# Designing a minibinder for an RsiG-like protein

The target is an RsiG-like domain-containing protein from Actinomycetota.

Target sequence, possibly a single domain: MNMPTQQSGDPAALSLPDLRTERDAQRKHEDAVSFVRRLAQGRLDLVTAVRQHKADGTGAVSVAEIVRSGVGPAPSTGSARPPRDTEVSADHPLLTEFDALCDQLGFDNMADLDEAGLQALESGLKAFESTQSEIRRQLFDRIDALTAELVRRYRDGDASVDTLLQN

Starting binder: SEEAEAWVRAELIVMAGDFLEWLRENGPRMSSEELERAAREFERSVRRLQRESGVRYDVEVDVGEGKVRIRPSSRRRR

Co-folded model of the target and the binder:
Amino acid sequence: MNMPTQQSGDPAALSLPDLRTERDAQRKHEDAVSFVRRLAQGRLDLVTAVRQHKADGTGAVSVAEIVRSGVGPAPSTGSARPPRDTEVSADHPLLTEFDALCDQLGFDNMADLDEAGLQALESGLKAFESTQSEIRRQLFDRIDALTAELVRRYRDGDASVDTLLQN
Amino acid sequence: SEEAEAWVRAELIVMAGDFLEWLRENGPRMSSEELERAAREFERSVRRLQRESGVRYDVEVDVGEGKVRIRPSSRRRR
Repeated sequence: MNMPTQQSGDPAALSLPDLRTERDAQRKHEDAVSFVRRLAQGRLDLVTAVRQHKADGTGAVSVAEIVRSGVGPAPSTGSARPPRDTEVSADHPLLTEFDALCDQLGFDNMADLDEAGLQALESGLKAFESTQSEIRRQLFDRIDALTAELVRRYRDGDASVDTLLQN
Repeated sequence: SEEAEAWVRAELIVMAGDFLEWLRENGPRMSSEELERAAREFERSVRRLQRESGVRYDVEVDVGEGKVRIRPSSRRRR
């Protein structure tokens, strides 16, 4: 029996073309997850603000008033990674899934939802965002492992990259 | 920061290695103009990464020899 020296998907066990191909695929997957995660965070922020406004007894809420109240886009990421120029297609399966969830929960008509409906909407968005955040973490971990192996191979002369690092 | 510099260095090494592997596979059938265009596209990607990250390395491309050199910091002579 050939005992695998490494588990399926170990970066060290992959050929260089397979390493590159998987890293590219995982980065595209991470791009989509990060995009939809940010959409979910923004929509969740809006729903939370609408719930707070309705709880304060002020009735109908203008978008400008919600924005002025401090509901804004999330601050810049806590990650040291620079942003990537990313295009996520409007028909990407993950975006389609997110749009369907928002339709099911009544996002487009949140002003008409009662408190139970707003609670369900907020809870559904939180659960989706939390799921995407965990997937995103796993993708970064995998991408980092693939990147480290590629760097090792490119620096150790498996390819023609000449790095002169001086201290 | 130190972590950001390490991440950018790793990305530059991968970008350079990927470019050189692509060049090895495709370069023998390319004209000098096509090679030069490919090098300019690679250099544009490097500049974009460095601009967006705020981290600079000196990156030199030699398509004729199929090499990329990555060095820390800008150097100036007086």

All structures and binding effects here are computed predictions, not experimental measurements.

## Gly17→Arg, Asp18→Ser, Glu52→Phe

Binder Asp18 salt-bridges target Arg20 and hydrogen-bonds to target Tyr154. Binder Gly17 grazes target Tyr154 and Val161, and binder Glu52 grazes target Pro82 and Pro83. What happens when all three change?

Result: The mutant is predicted to bind far worse, with no reliable placement, so the starting design remains the incumbent. Crowding at position 17 or loss of aspartate's bonds could be responsible.

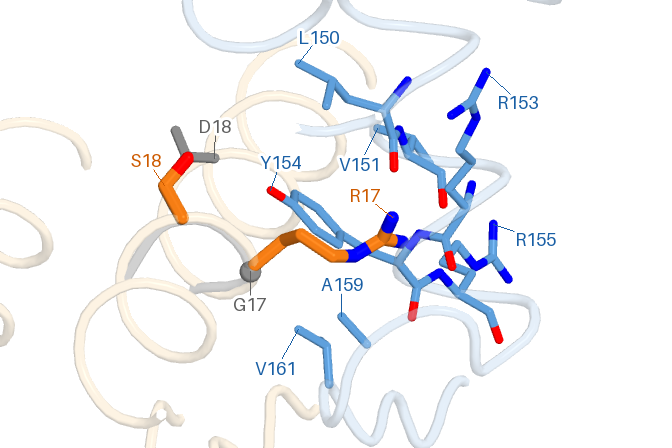
Gly17→Arg and Asp18→Ser overlaid on the earlier pose, with old side chains gray, new ones orange, and target residues, including Tyr154 and Val161, blue. Dashes in these pictures mark polar contacts in a single prediction; the description keeps to bonds found in a majority of the models.

## Ile13→Arg, Glu21→Phe

The binder's first helix rests Ile13 against target Val151 and Arg155, and its Glu21 against target Leu16. How do arginine and phenylalanine compare?

Result: The modelled interaction gets much weaker, and no dependable pose emerges. One suspect is the positive charge introduced beside target Arg155.

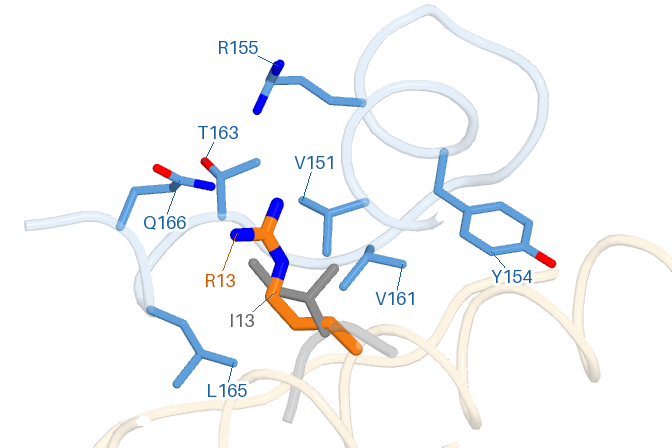
Ile13→Arg near target Val151 and Arg155.

## Val14→Trp, Arg71→Trp

Binder Val14 lies against target Arg23 and Leu150, while Arg71, on the binder's second strand, has no consistent partner. What do two tryptophans do?

Result: They are predicted to impair binding severely, leaving the pose uncertain. Tryptophan may be too large for valine's space.

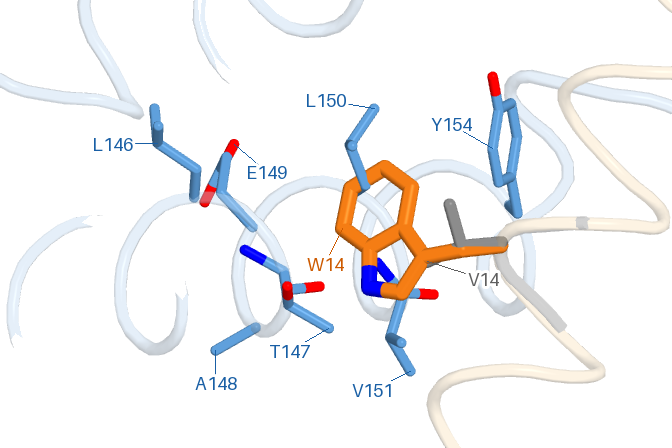
Val14→Trp overlaid on the earlier pose, near target Leu150 and Tyr154.

## Ala4→Arg, Trp7→Tyr, Glu43→Leu

Binder Ala4 skims Ala80 in a target loop, and binder Trp7 leans on that loop's Arg81 and Pro82. Glu43, in the binder's second helix, makes no lasting contact. How does this trio fare?

Result: The mutant is predicted to bind better and becomes the incumbent. Arg4 hydrogen-bonds to the backbone of target Ser79, Tyr7 keeps tryptophan's partners, and Leu43 stays unengaged. Arginine's reach plausibly helps, though its effect is not isolated.

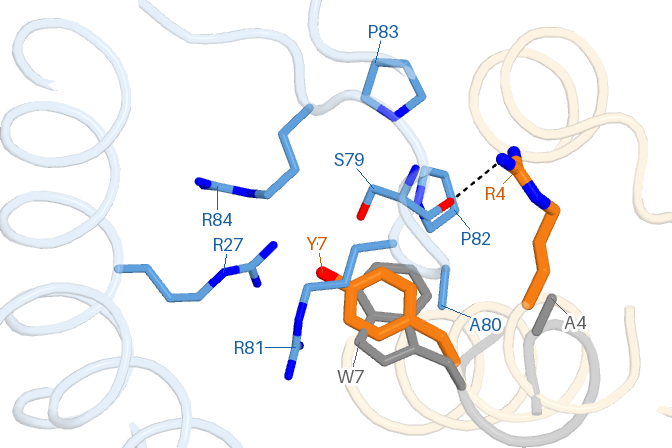
Trp7→Tyr and Ala4→Arg beside target Ser79, Arg81 and Pro82.

## Glu21→Asp, Val68→Ile

Binder Glu21 touches target Leu16, and Val68, on the binder's second strand, pairs its backbone with target Asp162. What follows from shortening one and enlarging the other?

Result: The pair is predicted to diminish binding. Asp21 gains a salt bridge to target Arg20, but Ile68 loses the backbone bond and only brushes target Ser160 and Val161. That loss may outweigh the gain.

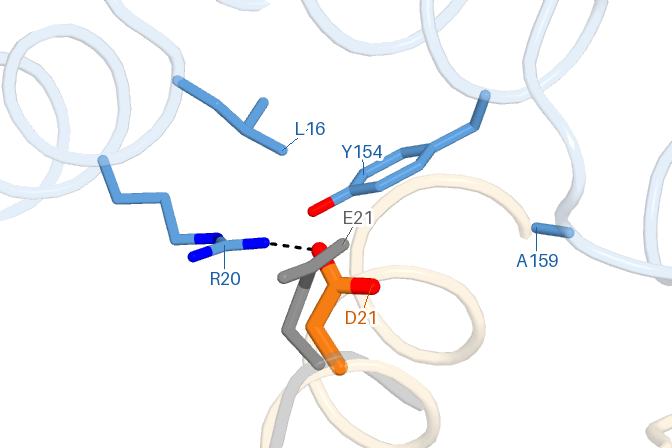
Glu21→Asp near target Leu16 and Arg20.

## Tyr7→Met, Gly17→Leu, Arg71→Tyr

Binder Tyr7 sits on target Arg81 and Pro82, binder Gly17 lies near target Tyr154 and Val161, and binder Arg71 now meets target Leu164. What does replacing them bring?

Result: Predicted binding is far worse, with no convincing pose. As with arginine earlier, leucine may not fit where glycine does.

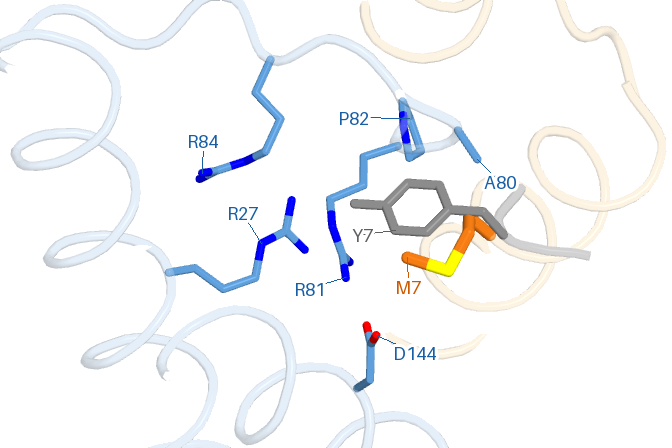
Tyr7→Met beside target Arg81 and Pro82.

## Leu35→Lys

Leu35, in the binder's second helix, has no persistent contact with the target. Does a lysine here matter?

Result: The substitution is predicted to improve binding and joins the incumbent. Lys35 has no regular partner either, so the contacts do not explain the gain.

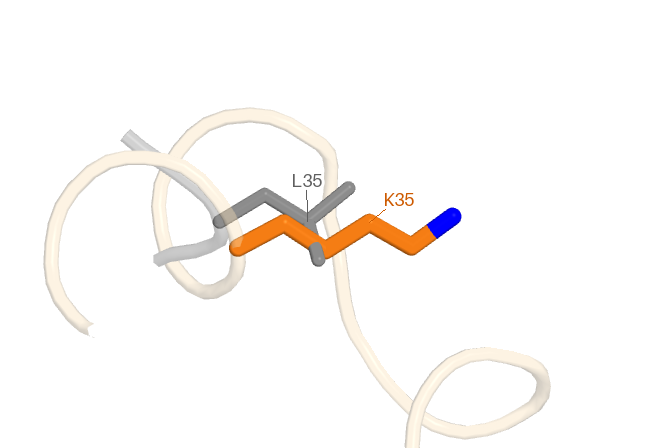
Leu35→Lys, with no target residue near enough to show.

## Ile70→Val

Binder Ile70 makes backbone hydrogen bonds with target Asp162 and Leu164. What does trimming one carbon do?

Result: Predicted binding is essentially unchanged, and the incumbent stays. Val70 retains only the bond to target Leu164, suggesting some tolerance here.

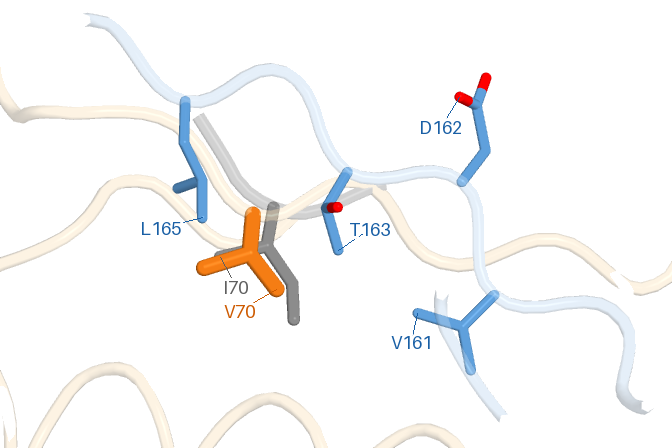
Ile70→Val beside target Asp162 and Thr163.

## Leu20→Ile, Ile70→Leu

Binder Leu20 lightly contacts target Ser160 and Val161, while binder Ile70 pairs with target Asp162 and Leu164. Does moving their side-chain branches make a difference?

Result: The modelled interaction holds about level, and neither substitution is kept. Ile20 rests on target Ser160, Leu70 trades its backbone bonds for contact with target Thr163, and binder Glu52 meets target Pro83. The new packing may offset the lost bonds.

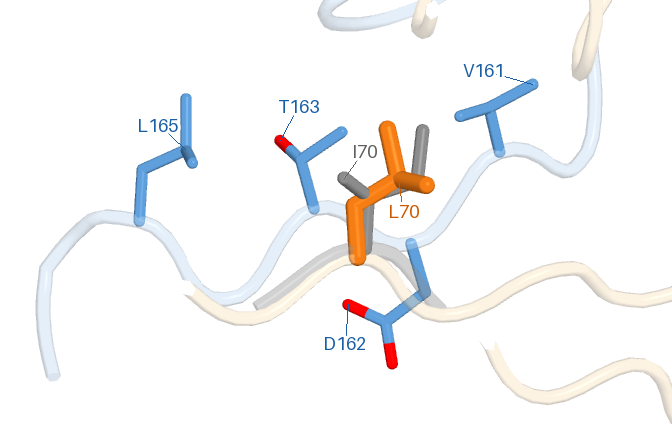
Ile70→Leu beside target Val161 and Thr163.

## Glu52→Arg, Val68→Ala

Glu52, in the binder's second helix, lies near the similarly charged target Asp85. Binder Val68 shares backbone bonds with target Ser160 and Asp162. What comes of reversing the charge and shrinking the valine?

Result: Together they are predicted to boost binding, and both are carried forward. Arg52 hydrogen-bonds to the backbone of target Pro83 and lies against target Asp85, while Ala68 preserves the pairing. Binder Arg4 gains contact with target Arg81 and Pro82, although binder Tyr7 loses a hydrogen bond to target Asp144 and binder Asp18 loses its salt bridge. Relief of charge repulsion probably contributes.

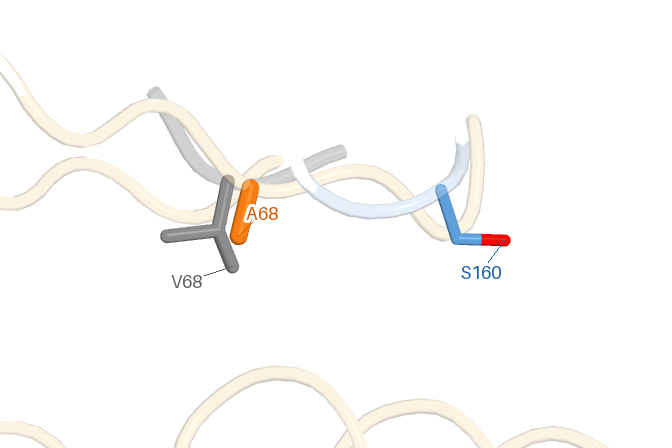
Val68→Ala beside target Ser160.

## Arg4→Ile, Glu11→Thr, Val14→Phe

Binder Arg4 engages the target loop from Ser79 to Pro82, binder Glu11 salt-bridges target Arg23 and Arg27, and binder Val14 touches target Leu150. How do three uncharged replacements fare?

Result: They are predicted to diminish binding sharply, and the binder cannot be placed reliably. Isoleucine cannot make arginine's side-chain hydrogen bonds, threonine cannot form salt bridges, and phenylalanine adds bulk. Any of these could matter.

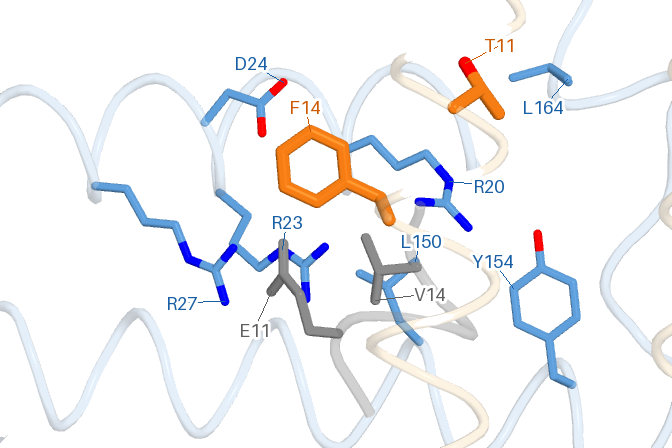
Val14→Phe and Glu11→Thr near target Arg23, Arg27 and Leu150.

## Tyr7→Trp, Arg52→Glu

Binder Tyr7 covers target Ala80 through Pro82 and hydrogen-bonds to target Arg81, while binder Arg52 engages target Pro83 and Asp85. What if both revert to their starting residues?

Result: The modelled interaction gets weaker. Trp7 lacks the hydrogen bond, Glu52 scarcely reaches target Pro83, and binder Arg4 loses part of its hold on the loop. Tyr7 and Arg52 may help seat this loop, though their contributions cannot be separated.

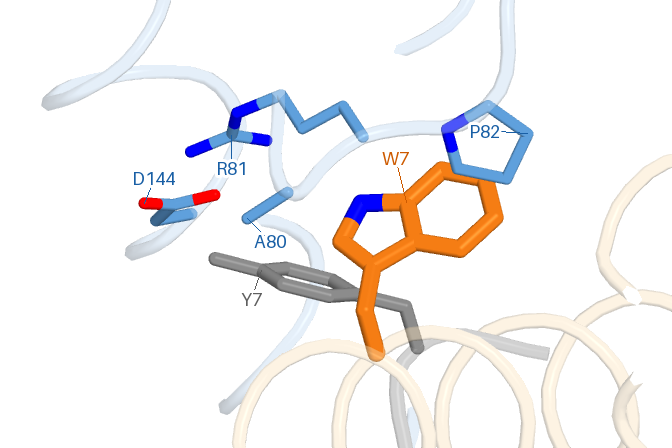
Tyr7→Trp beside target Ala80, Arg81 and Pro82.

## Arg4→Ser, Gly17→Ser

Binder Arg4 bonds to the backbone of target Ser79 and Ala80, and binder Gly17 just reaches target Tyr154 and Val161. How does serine serve at both sites?

Result: This mutant is predicted to bind much worse, without a trustworthy pose. Serine may be too short at position 4, too large at position 17, or both.

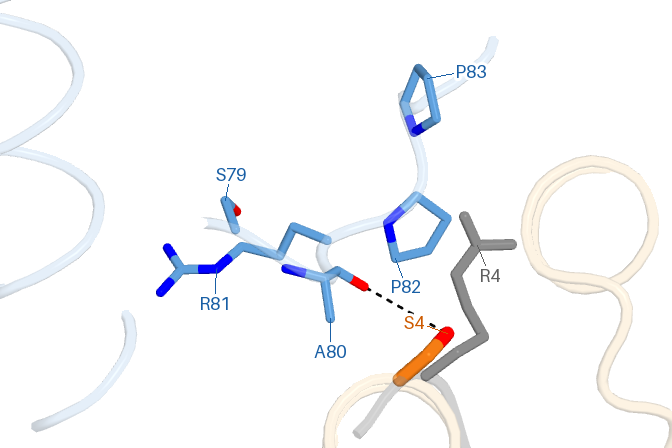
Arg4→Ser beside target Ser79 through Pro83.

## Asp18→Arg, Ala68→Arg

Binder Asp18 touches target Arg20 and hydrogen-bonds to target Tyr154, while binder Ala68 pairs with target Ser160 and Asp162. What do two arginines change?

Result: They are predicted to impair binding greatly, and the binder shifts. Arg18 finds a salt bridge with target Asp24 but sits against positively charged target Arg20, and Arg68 loses the pairing. Repulsion and a disengaged strand are both plausible causes.

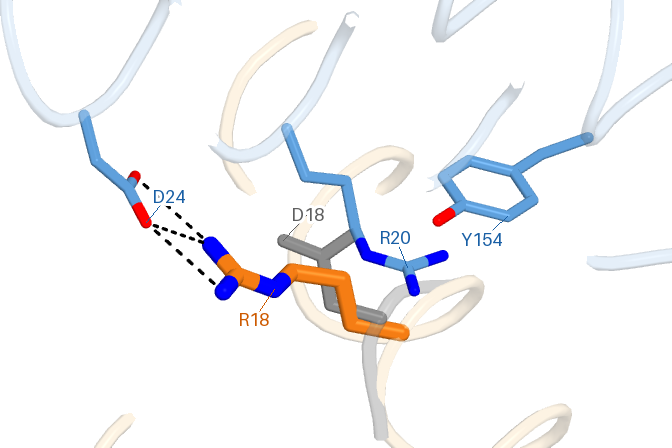
Asp18→Arg near target Arg20, Asp24 and Tyr154.

## Glu11→Asp, Lys67→Glu

Binder Glu11 bridges target Arg23 and Arg27, and Lys67, on the binder's second strand, skims target Ala159 and Ser160. What do a shorter acid and a reversed charge do?

Result: The modelled interaction becomes far weaker. The binder moves, with Asp11 now meeting target Leu39 and Arg43, Glu67 unpartnered, and binder Arg4 losing loop contacts. Aspartate may be too short for the original bridges, or Glu67 may disfavor the original placement.

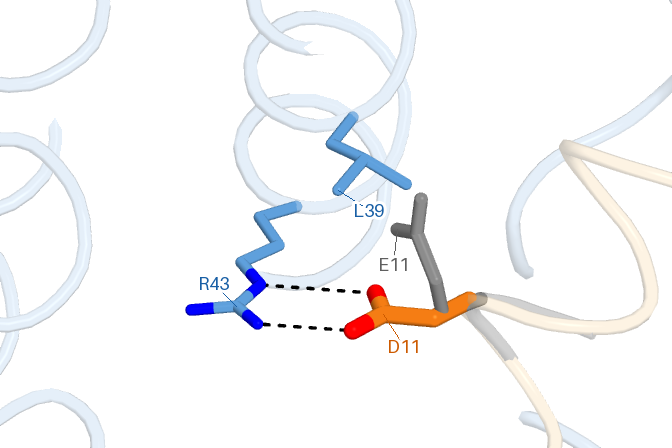
Glu11→Asp near target Leu39 and Arg43, with the earlier binder overlaid on the mutant's pose.

## Tyr7→Trp, Val14→Phe, Ile70→Trp

Binder Tyr7 contacts target Ala80 through Pro82, binder Val14 meets target Leu150, and binder Ile70 runs along target Val161 through Leu164. How do larger aromatics suit these sites?

Result: The mutant is predicted to bind far worse, and its placement is unresolved. Crowding seems likely, since every mutant with an aromatic at position 14 fares similarly, though always alongside other substitutions.

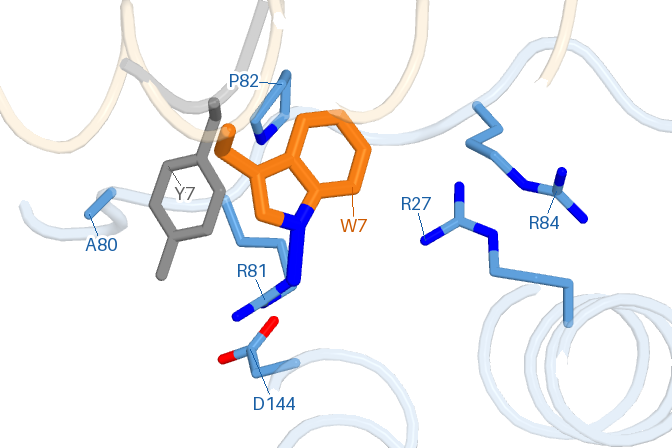
Tyr7→Trp near target Arg81, Pro82 and Asp144.

## Ala10→Gly, Arg71→Leu

Ala10, in the binder's first helix, grazes target Thr147 and Val151, and binder Arg71 leans on target Leu164. What happens without that methyl group and that charge?

Result: Binding is predicted to be worse. Both new residues keep the same partners. Binder Ser53 gains contact with target Pro82 and binder Ile70 with target Leu165, but binder Arg4 loses loop contacts. Glycine may loosen the helix that positions it.

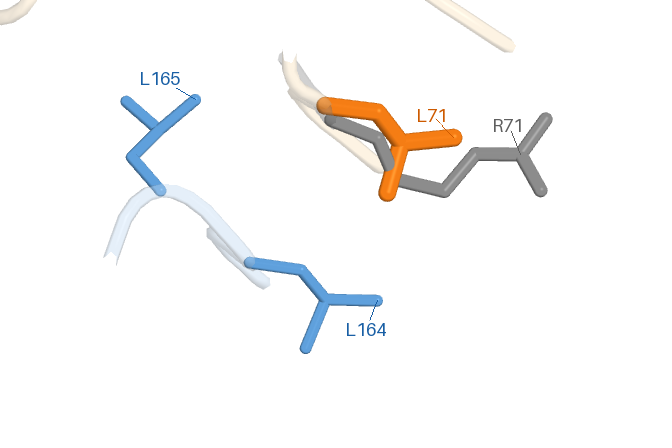
Arg71→Leu beside target Leu164 and Leu165.

## What does this target want from a binder?

The best design carries Ala4→Arg, Trp7→Tyr, Leu35→Lys, Glu43→Leu, Glu52→Arg and Val68→Ala. It is predicted to bind far better than the start, with a confidently modelled interface.

Final binder: SEEREAYVRAELIVMAGDFLEWLRENGPRMSSEEKERAAREFLRSVRRLQRRSGVRYDVEVDVGEGKARIRPSSRRRR

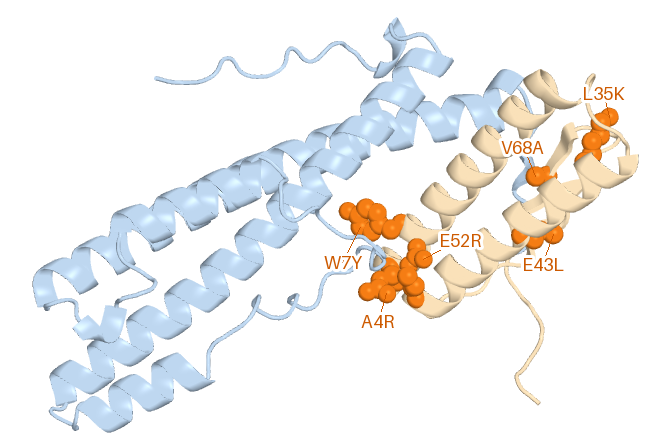
The final complex, with the target pale blue, the binder pale orange and the substituted side chains as orange spheres.

At the target loop from Ser79 to Asp85, the predictions favor side chains that both pack and donate hydrogen bonds: binder Arg4, Tyr7 and Arg52.

Along the binder's first helix, they favor glutamate at 11 facing target Arg23 and Arg27, and aspartate at 18 facing target Arg20 and Tyr154. Between these, modest hydrophobic residues, binder Ile13 and Val14, suit target Val151 and Leu150, with glycine retained at 17.

On the binder's second strand, they favor backbone pairing with target Ser160, Asp162 and Leu164. Alanine or valine at 68 preserves it, and position 70 tolerates isoleucine, valine or leucine.

The predictions disfavor aromatics at 14, side chains at 17, arginine at 13 or 18, shorter residues at 4 or 11, glycine at 10, and bulk at 68. These cautions all come from combined substitutions, so each remains an inference.